Engineer: The target is a DUF1667 domain-containing protein from Marinitoga: MSSSQNLVKELTCVRCPLGCKVRIEYTEELEVIDVAGNKCPRGREYAIQEISDPHRILVTSVKVKNGKYPLASIKTTEAIPLRLFDEAMRIIEKLEIEAPVKMGDIIIENFLDTGANLIVTRSIERL

The starting nanobody is: QVKLQESGGGLVQPGESLTLSCAVSVRRLYFYSMGWYRQAPGKQREMVASITTDGIPDYLDSVKGRFTVSRDNTKNTVKLQMNSLKPEDTAIYYCNAMRPRYGGFEDYWGQGTQVTVSS

Predicted complex (target, then binder):
């Protein structure tokens, strides 16, 4: 009954074309208990990183004032910790950028102190 | 391009210690999980130690308790403290940096540093 302290996740390793299905058992404190299914140490490394501190490119939209379209596609220039996504979205929801914007324009440098920039991925002309 | 430079290798006697260091030419090491691999002649490269972006280490069973991996994100360095060295630890040691990406990852290697434990 008290299995809530041991968690299990199944992942597909993306480090090579084999696509090993890796099972990792760990505690709520992120202590690794067991890793199985990996055919090389890179699969184990991948699994541990994914349960510990997953990083992702944030891709979303931001409001555009006086633009031909009301939203611009944006992304981070680097993967950032997934644990920061809620804070990132709260900041982005309050942003409004002024048209025109050009693909590659930096909206925020060093976003959330990660070293990644938040950039525009679609140009939008002014009305 | 990310560049990794290992240092601290050498020739030692059994039971002695070495500290390997890896300097990483990036703006922020924060994005990278780091690892130490080794390869002896005629053998496959094997992972010796790894450390996640947030500092969770993992070790090859045969080195647990003897080796310690650490990272300094302000100096962009990773270290491997190797204690109680054995002849079986003789190998070229490589620093590895990995950054996960959507649908894949980026992977970078150093040139390696030789560790020789005499018998």
């Amino acid at each position: 009954m008290s299995s809530s302290q041991n968690l299990v996740k199944e992942l597909t390793c993306v480090r090579c074309p084999l696509g090993c299905k890796v099972r990792i058992e760990y505690t709520e404190e992120l202590e690794v208990i067991d890793v199985a299914g990996n055919k090389c140490p890179r699969g184990r490394e991948y699994a541990i990183q994914e349960i510990s501190d997953p990083h992702r490119i944030l891709v979303t939209s931001v409001k555009v004032k006086n633009g031909k379209y009301p939203l611009a596609s944006i992304k981070t220039t680097e993967a950032i910790p997934l644990r920061l996504f809620d804070e990132a979205m709260r900041i982005i929801e309050k942003l409004e950028i002024e048209a025109p914007v050009k693909m590659g324009d930096i909206i925020i440098e060093n976003f959330l102190d990660t070293g990644a920039n938040l950039i525009v991925t679609r140009s939008i002309e002014r009305l | 391009q990310v560049k990794l430079q290992e240092s601290g290798g050498g020739l030692v006697q059994p039971g002695e210690s070495l500290t390997l260091s890896c300097a990483v030419s990036v703006r922020r090491l924060y994005f990278y999980s780091m690892g130490w691999y080794r390869q002896a002649p005629g053998k496959q490269r094997e992972m010796v130690a790894s450390i996640t972006t947030d500092g969770i280490p993992d070790y090859l069973d045969s080195v647990k308790g003897r080796f310690t991996v650490s990272r300094d994100n302000t100096k962009n360095t990773v270290k491997l403290q190797m204690n109680s060295l054995k002849p079986e630890d003789t190998a070229i040691y490589y620093c590895n940096a990995m950054r996960p990406r959507y649908g894949g990852f980026e992977d970078y290697w150093g040139q390696g540093t030789q560790v020789t434990v005499s018998s």

Analyst: Every structure and effect described here comes from computational prediction rather than measurement.

Engineer: Numbering each chain sequentially, suppose the binder takes tyrosine in place of Thr52 and Asp58, histidine in place of Thr53 and threonine in place of Phe105. What happens to binding?

Analyst: Predicted binding decreases sharply, and no reliable pose emerges. The parent's threonines fit against target Gln49, and its Asp58 pairs with target Arg44. Larger rings may crowd this helix.

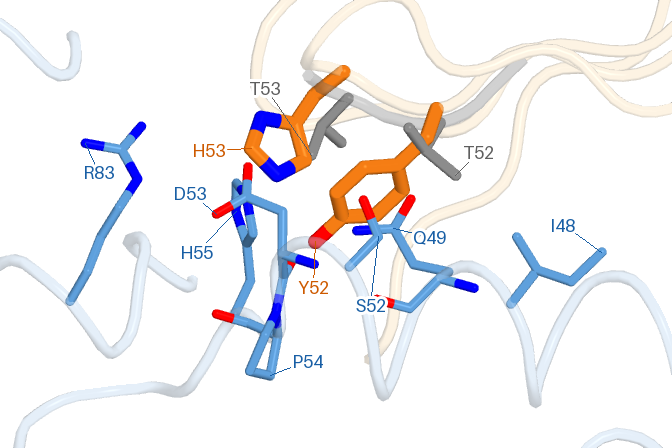
Tyr52 and His53 overlaid on the parent's pose near target Gln49 and Asp53, with old side chains gray, new ones orange and target residues blue. In every panel, a dashed line is a polar contact in that particular model; the discussion ignores those that don't recur across predictions.

Engineer: Tighter or looser with tyrosine in place of Phe31 and glutamine in place of Met98?

Analyst: Much looser in the prediction, with no dependable placement. Binder Phe31 rests against target Glu78, Thr114 and Gly115, and binder Met98 against target Arg15. Added polarity may disturb either patch.

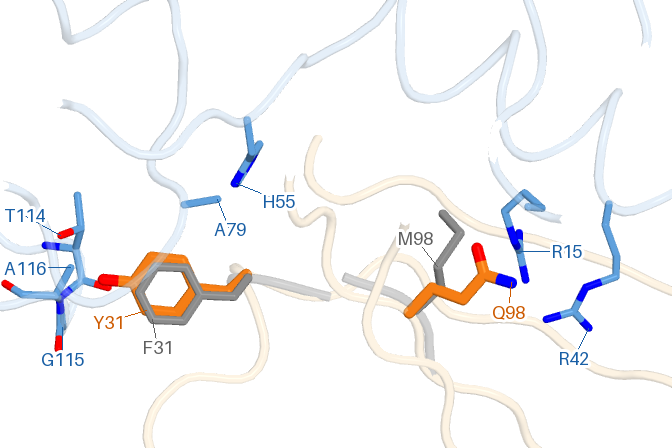
Tyr31 and Gln98 overlaid on the parent's pose near target Thr114 and Arg15.

Engineer: Characterise methionine in place of Thr52, phenylalanine in place of Asp54 and Asn96, and proline in place of Arg99.

Analyst: Modelled binding is severely impaired, and the pose is uncertain. The new side chains cannot reproduce Asp54's hydrogen bond to target Ser52 or Arg99's salt bridge to target Glu78, which may contribute.

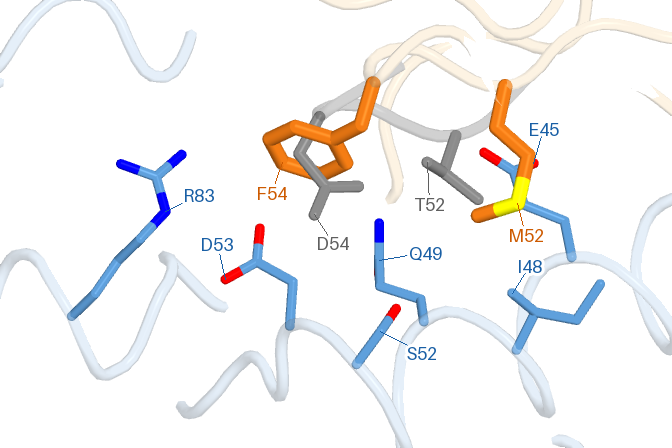
Phe54 and Met52 with target Ile48, Gln49 and Ser52.

Engineer: Does lysine in place of Pro100, with tyrosine in place of Asp107, weaken or strengthen the grip?

Analyst: It greatly weakens the predicted grip, leaving no trustworthy pose. Binder Asp107 bridges target Arg15 and Arg42, so removing that acid while adding a positive charge plausibly suits this basic patch poorly.

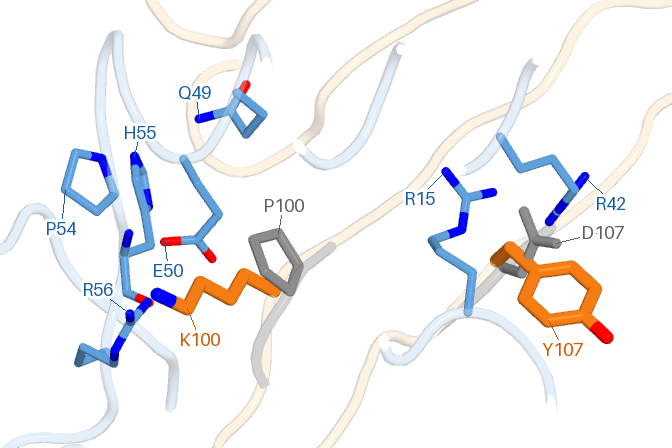
Tyr107 and Lys100 overlaid on the parent's pose near target Arg15, Arg42 and His55.

Engineer: What happens with lysine in place of Ser33 and glutamine in place of Arg99?

Analyst: Computed binding falls steeply, without a clear docking position. Binder Ser33 only grazes target Gln49, but lysine may not fit there, and glutamine lacks the charge that pairs with target Glu78.

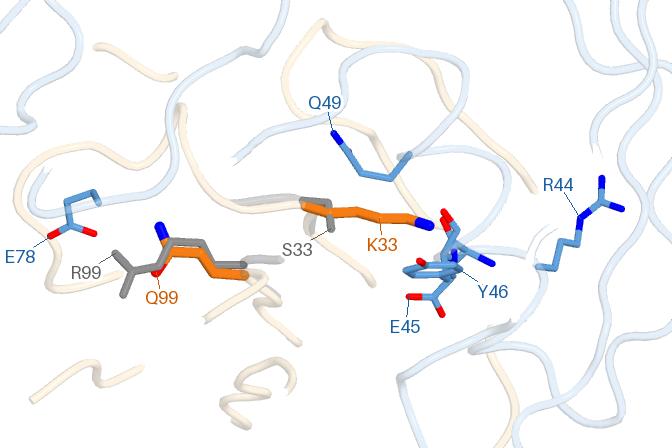
Gln99 and Lys33 overlaid on the parent's pose near target Gln49 and Glu78.

Engineer: Tighter or looser after aspartate in place of Tyr30 and threonine in place of Asn96?

Analyst: Much tighter, as predicted, and this mutant becomes the parent. Tyr30's contacts with target Pro81 and Arg83 disappear, and neither new residue touches the target steadily. However, binder Phe31 now reaches Pro81, while binder Arg28 and Arg99 hydrogen-bond to the target backbone at Asp113 and Thr114. The benefit may be indirect, and neither replacement can be credited alone.

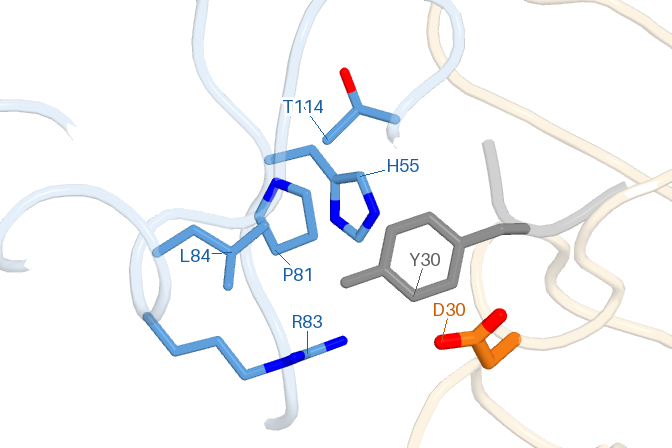
Aspartate in place of Tyr30, with target Pro81 and Arg83.

Engineer: Characterise threonine in place of Met98 and glutamate in place of Asp107.

Analyst: Predicted binding is impaired. Threonine gives up most of methionine's packing against target Arg15 and Gln49, and glutamate bridges only target Arg42. A poorer hold on Arg15 is a plausible cause.

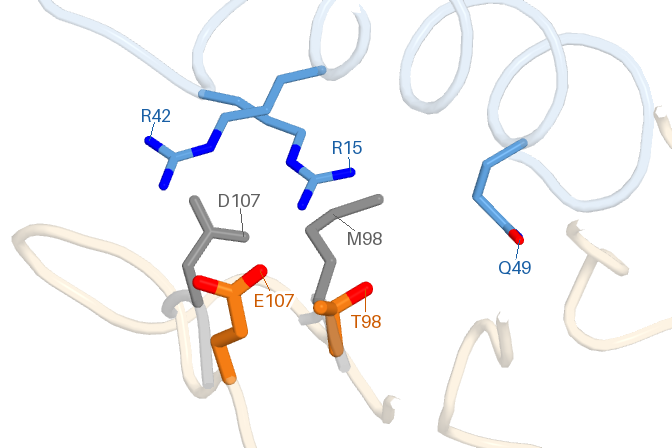
Glu107 and Thr98 with target Arg15, Arg42 and Gln49.

Engineer: Does glutamate in place of both Asp54 and Asp107 weaken or strengthen the grip?

Analyst: It weakens the modelled grip. Binder Glu54 gains a salt bridge to target Arg83 but loses the hydrogen bond to target Ser52. Binder Glu107 again holds just one target arginine, now Arg15, suggesting that the shorter acid fits better.

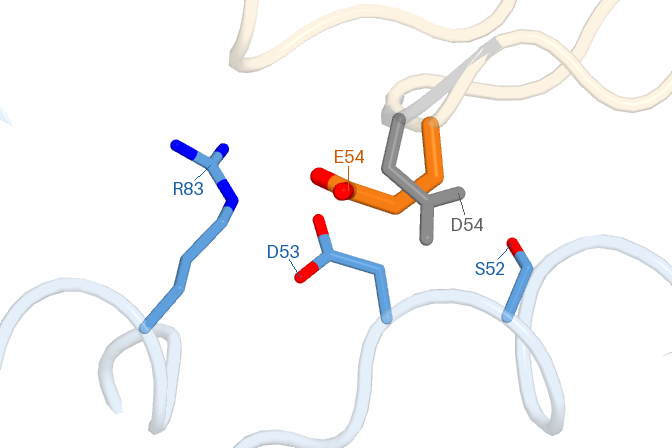
Glutamate in place of Asp54, with target Ser52, Asp53 and Arg83.

Engineer: What happens with glutamate in place of Arg28, alanine in place of Thr52, serine in place of Thr53 and aspartate in place of Phe105?

Analyst: Expected binding drops heavily, and the placement is unresolved. Glutamate could repel target Asp113, the partner of binder Arg28. The smaller residues probably sacrifice packing around target Gln49 and Val14.

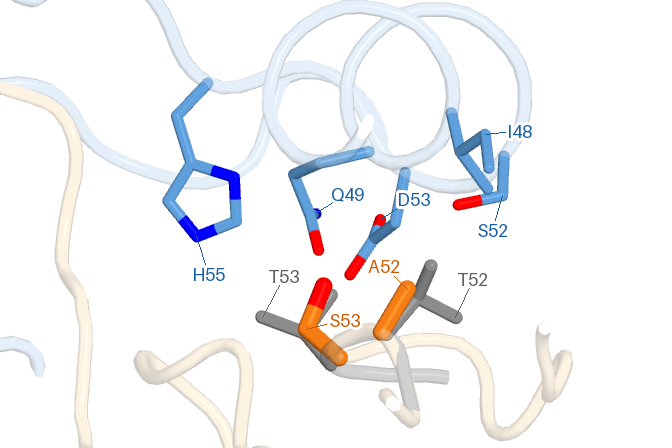
Ser53 and Ala52 overlaid on the parent's pose near target Gln49 and Ser52.

Engineer: Tighter or looser with threonine in place of Ser50, glycine in place of Asp54, tryptophan in place of Pro100 and isoleucine in place of Arg101?

Analyst: Neither, really, in the prediction, so the parent stays. The pose shifts: binder Trp100 lies against target Tyr46 and Gln49, and binder Asp30 pairs with target Arg83. These gains may offset lost bonds to target Ser52, Glu78 and Asp113.

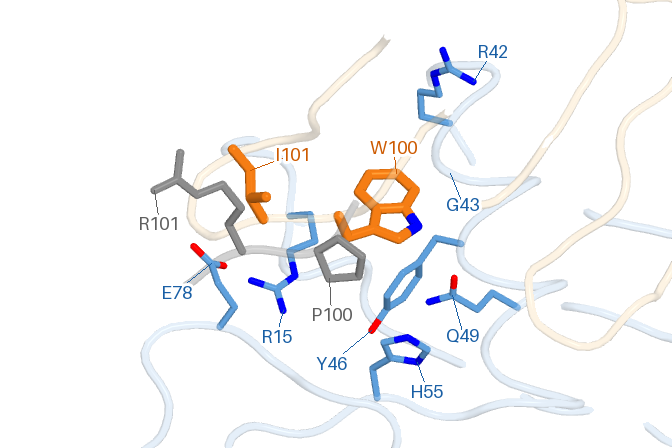
Trp100 and Ile101 with target Tyr46, Gln49 and Glu78.

Engineer: Characterise leucine in place of Pro100 and methionine in place of Arg101.

Analyst: Computed binding is impaired. Leucine trades target His55 and Ala79 for Tyr46 and Glu50. Methionine loses the salt bridge to target Glu78 and finds no steady partner, and the new contacts apparently fail to compensate.

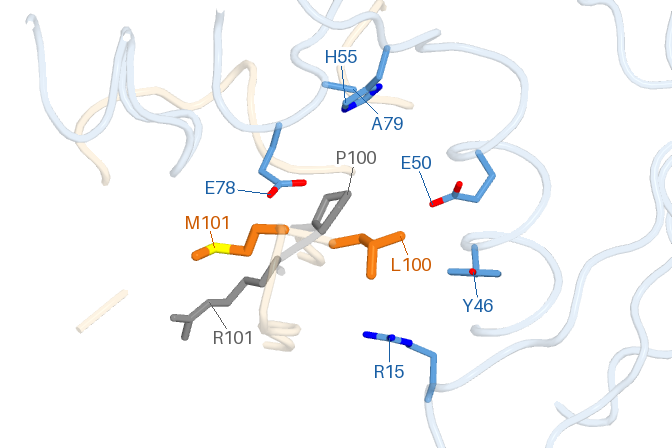
Leu100 and Met101 with target Tyr46, Glu50 and Glu78.

Engineer: Is the grip weaker or stronger with lysine in place of Arg27, tryptophan in place of Phe31, histidine in place of Arg99 and arginine in place of Tyr102?

Analyst: Far weaker, as modelled, with no convincing pose. Tryptophan may be too bulky beside target Pro81 and Thr114, and histidine may not reach Thr114's backbone as arginine does.

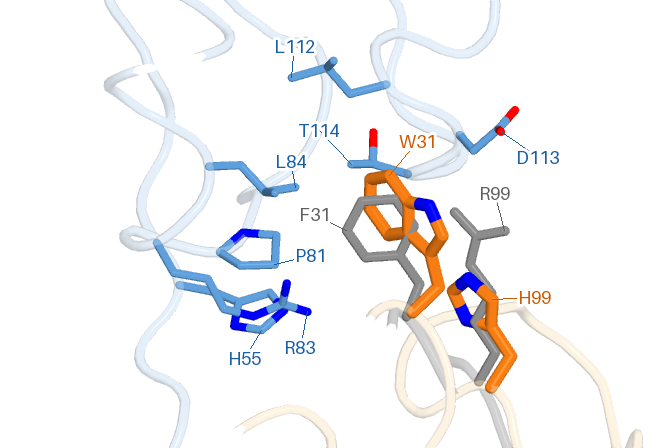
Trp31 and His99 with target Pro81 and Thr114.

Engineer: What happens with histidine in place of Thr52, glutamine in place of Asp58, aspartate in place of Tyr102 and methionine in place of Gly104?

Analyst: Predicted binding decreases greatly, and no arrangement is reliable. Possible costs include Thr52's hydrogen bond to target Ser52 and Asp58's salt bridge to target Arg44.

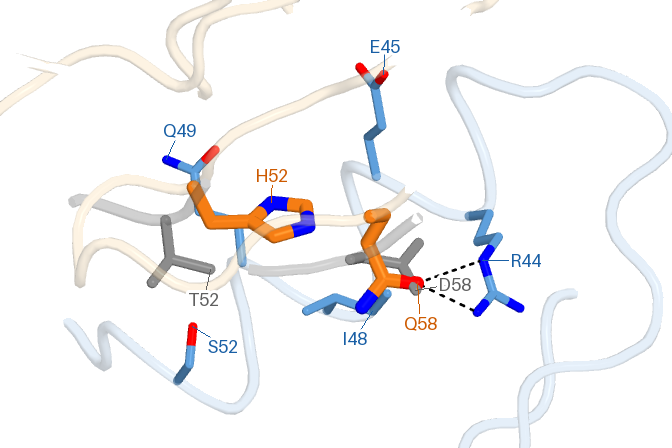
His52 and Gln58 with target Arg44, Ile48 and Ser52.

Engineer: Tighter or looser after lysine in place of both Arg28 and Phe31?

Analyst: Much looser by prediction, with the pose in doubt. Binder position 28 keeps its charge but may bond differently to target Asp113. At binder position 31, a charge replaces a nonpolar ring against target Pro81, probably a poor exchange.

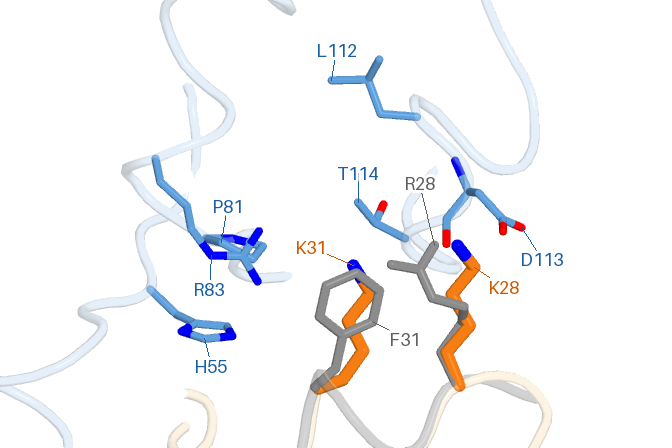
Lys31 and Lys28 overlaid on the parent's pose near target Pro81 and Asp113.

Engineer: Characterise leucine in place of Phe31, histidine in place of Ser50, asparagine in place of Asp54 and aspartate in place of Met98.

Analyst: Predicted binding is improved, making this mutant the parent. Leucine retains the packing against target Pro81 and Thr114, and histidine that against target Glu45. Asparagine removes a negative charge beside target Asp53 and adds a hydrogen bond to target Ser52's backbone. Aspartate turns packing against target Arg15 into a salt bridge. Better charge matching may explain the gain, though no replacement is isolated.

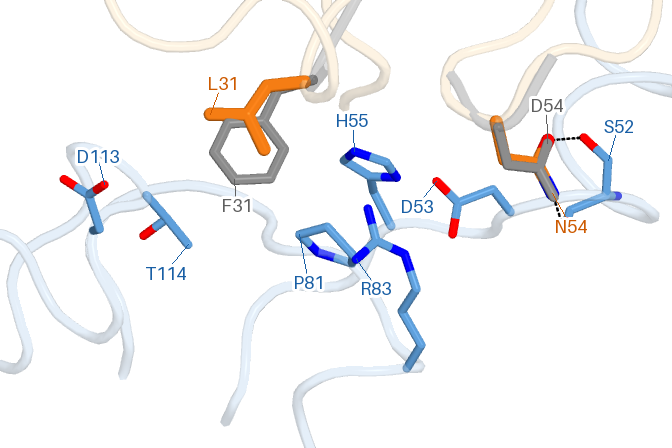
Leu31 and Asn54 with target Pro81, Thr114, Ser52 and Asp53.

Engineer: Does aspartate in place of Asn54, with leucine in place of Asp98, weaken or strengthen the grip?

Analyst: It greatly weakens the computed grip. The bond to target Ser52's backbone goes, and leucine touches target Arg15 and Arg42 without pairing their charges. This suggests that at least one of the lost polar contacts matters.

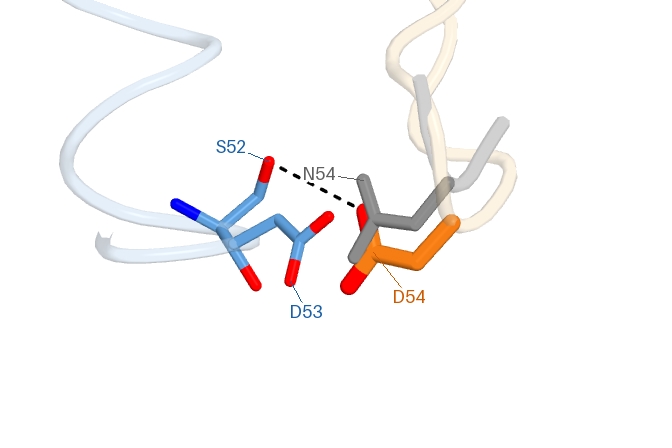
Aspartate in place of Asn54, with target Ser52 and Asp53.

Engineer: What happens with tyrosine in place of Asn54 and Glu106, glutamine in place of Asp98 and histidine in place of Arg101?

Analyst: Modelled binding decreases sharply. Binder Tyr54 leans on target Leu30 and Ser52 without asparagine's hydrogen bonds. Target Arg15 gets a neutral hydrogen bond from glutamine instead of a salt bridge, and loses its bond to the binder's backbone at 101. Both sites may contribute.

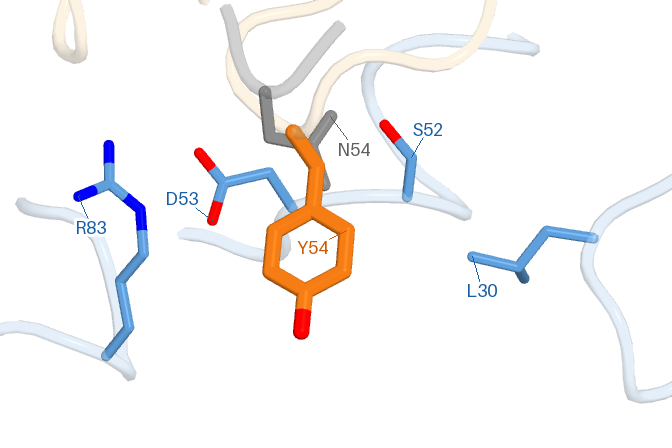
Tyrosine in place of Asn54, with target Leu30 and Ser52.

Engineer: Which design is best overall?

Analyst: The one carrying Asp30, Leu31, His50, Asn54, Thr96 and Asp98. It is predicted to bind far better than the start, with moderate confidence in its interface: QVKLQESGGGLVQPGESLTLSCAVSVRRLDLYSMGWYRQAPGKQREMVAHITTNGIPDYLDSVKGRFTVSRDNTKNTVKLQMNSLKPEDTAIYYCTADRPRYGGFEDYWGQGTQVTVSS

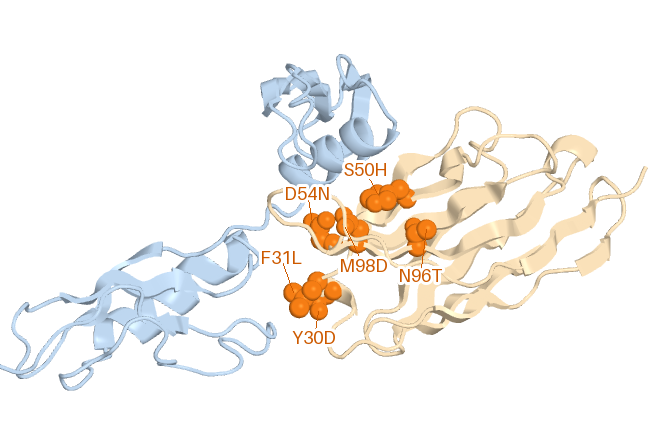
The final complex, with the target pale blue, the binder pale orange and side chains that differ from the start as orange spheres.

Engineer: What does this target want from a binder?

Analyst: The predictions favor short acids facing its arginines: binder Asp98, Asp107, Asp58 and Asp30 pair with target Arg15, Arg42, Arg44 and Arg83, respectively. Along target Ile48 to Asp53, they favor compact, neutral hydrogen-bonding residues, namely binder Thr52, Thr53 and Asn54. Nonpolar packing comes from binder Leu31 against target Pro81, and binder Phe105 against target Arg15 and Cys16.

They argue against bulky residues at binder positions 52 to 54, lysine or larger rings at 31, glutamate at 107, and giving up the acids at 58, 98 or 107. Since every mutant combines replacements, each single-position preference remains an inference.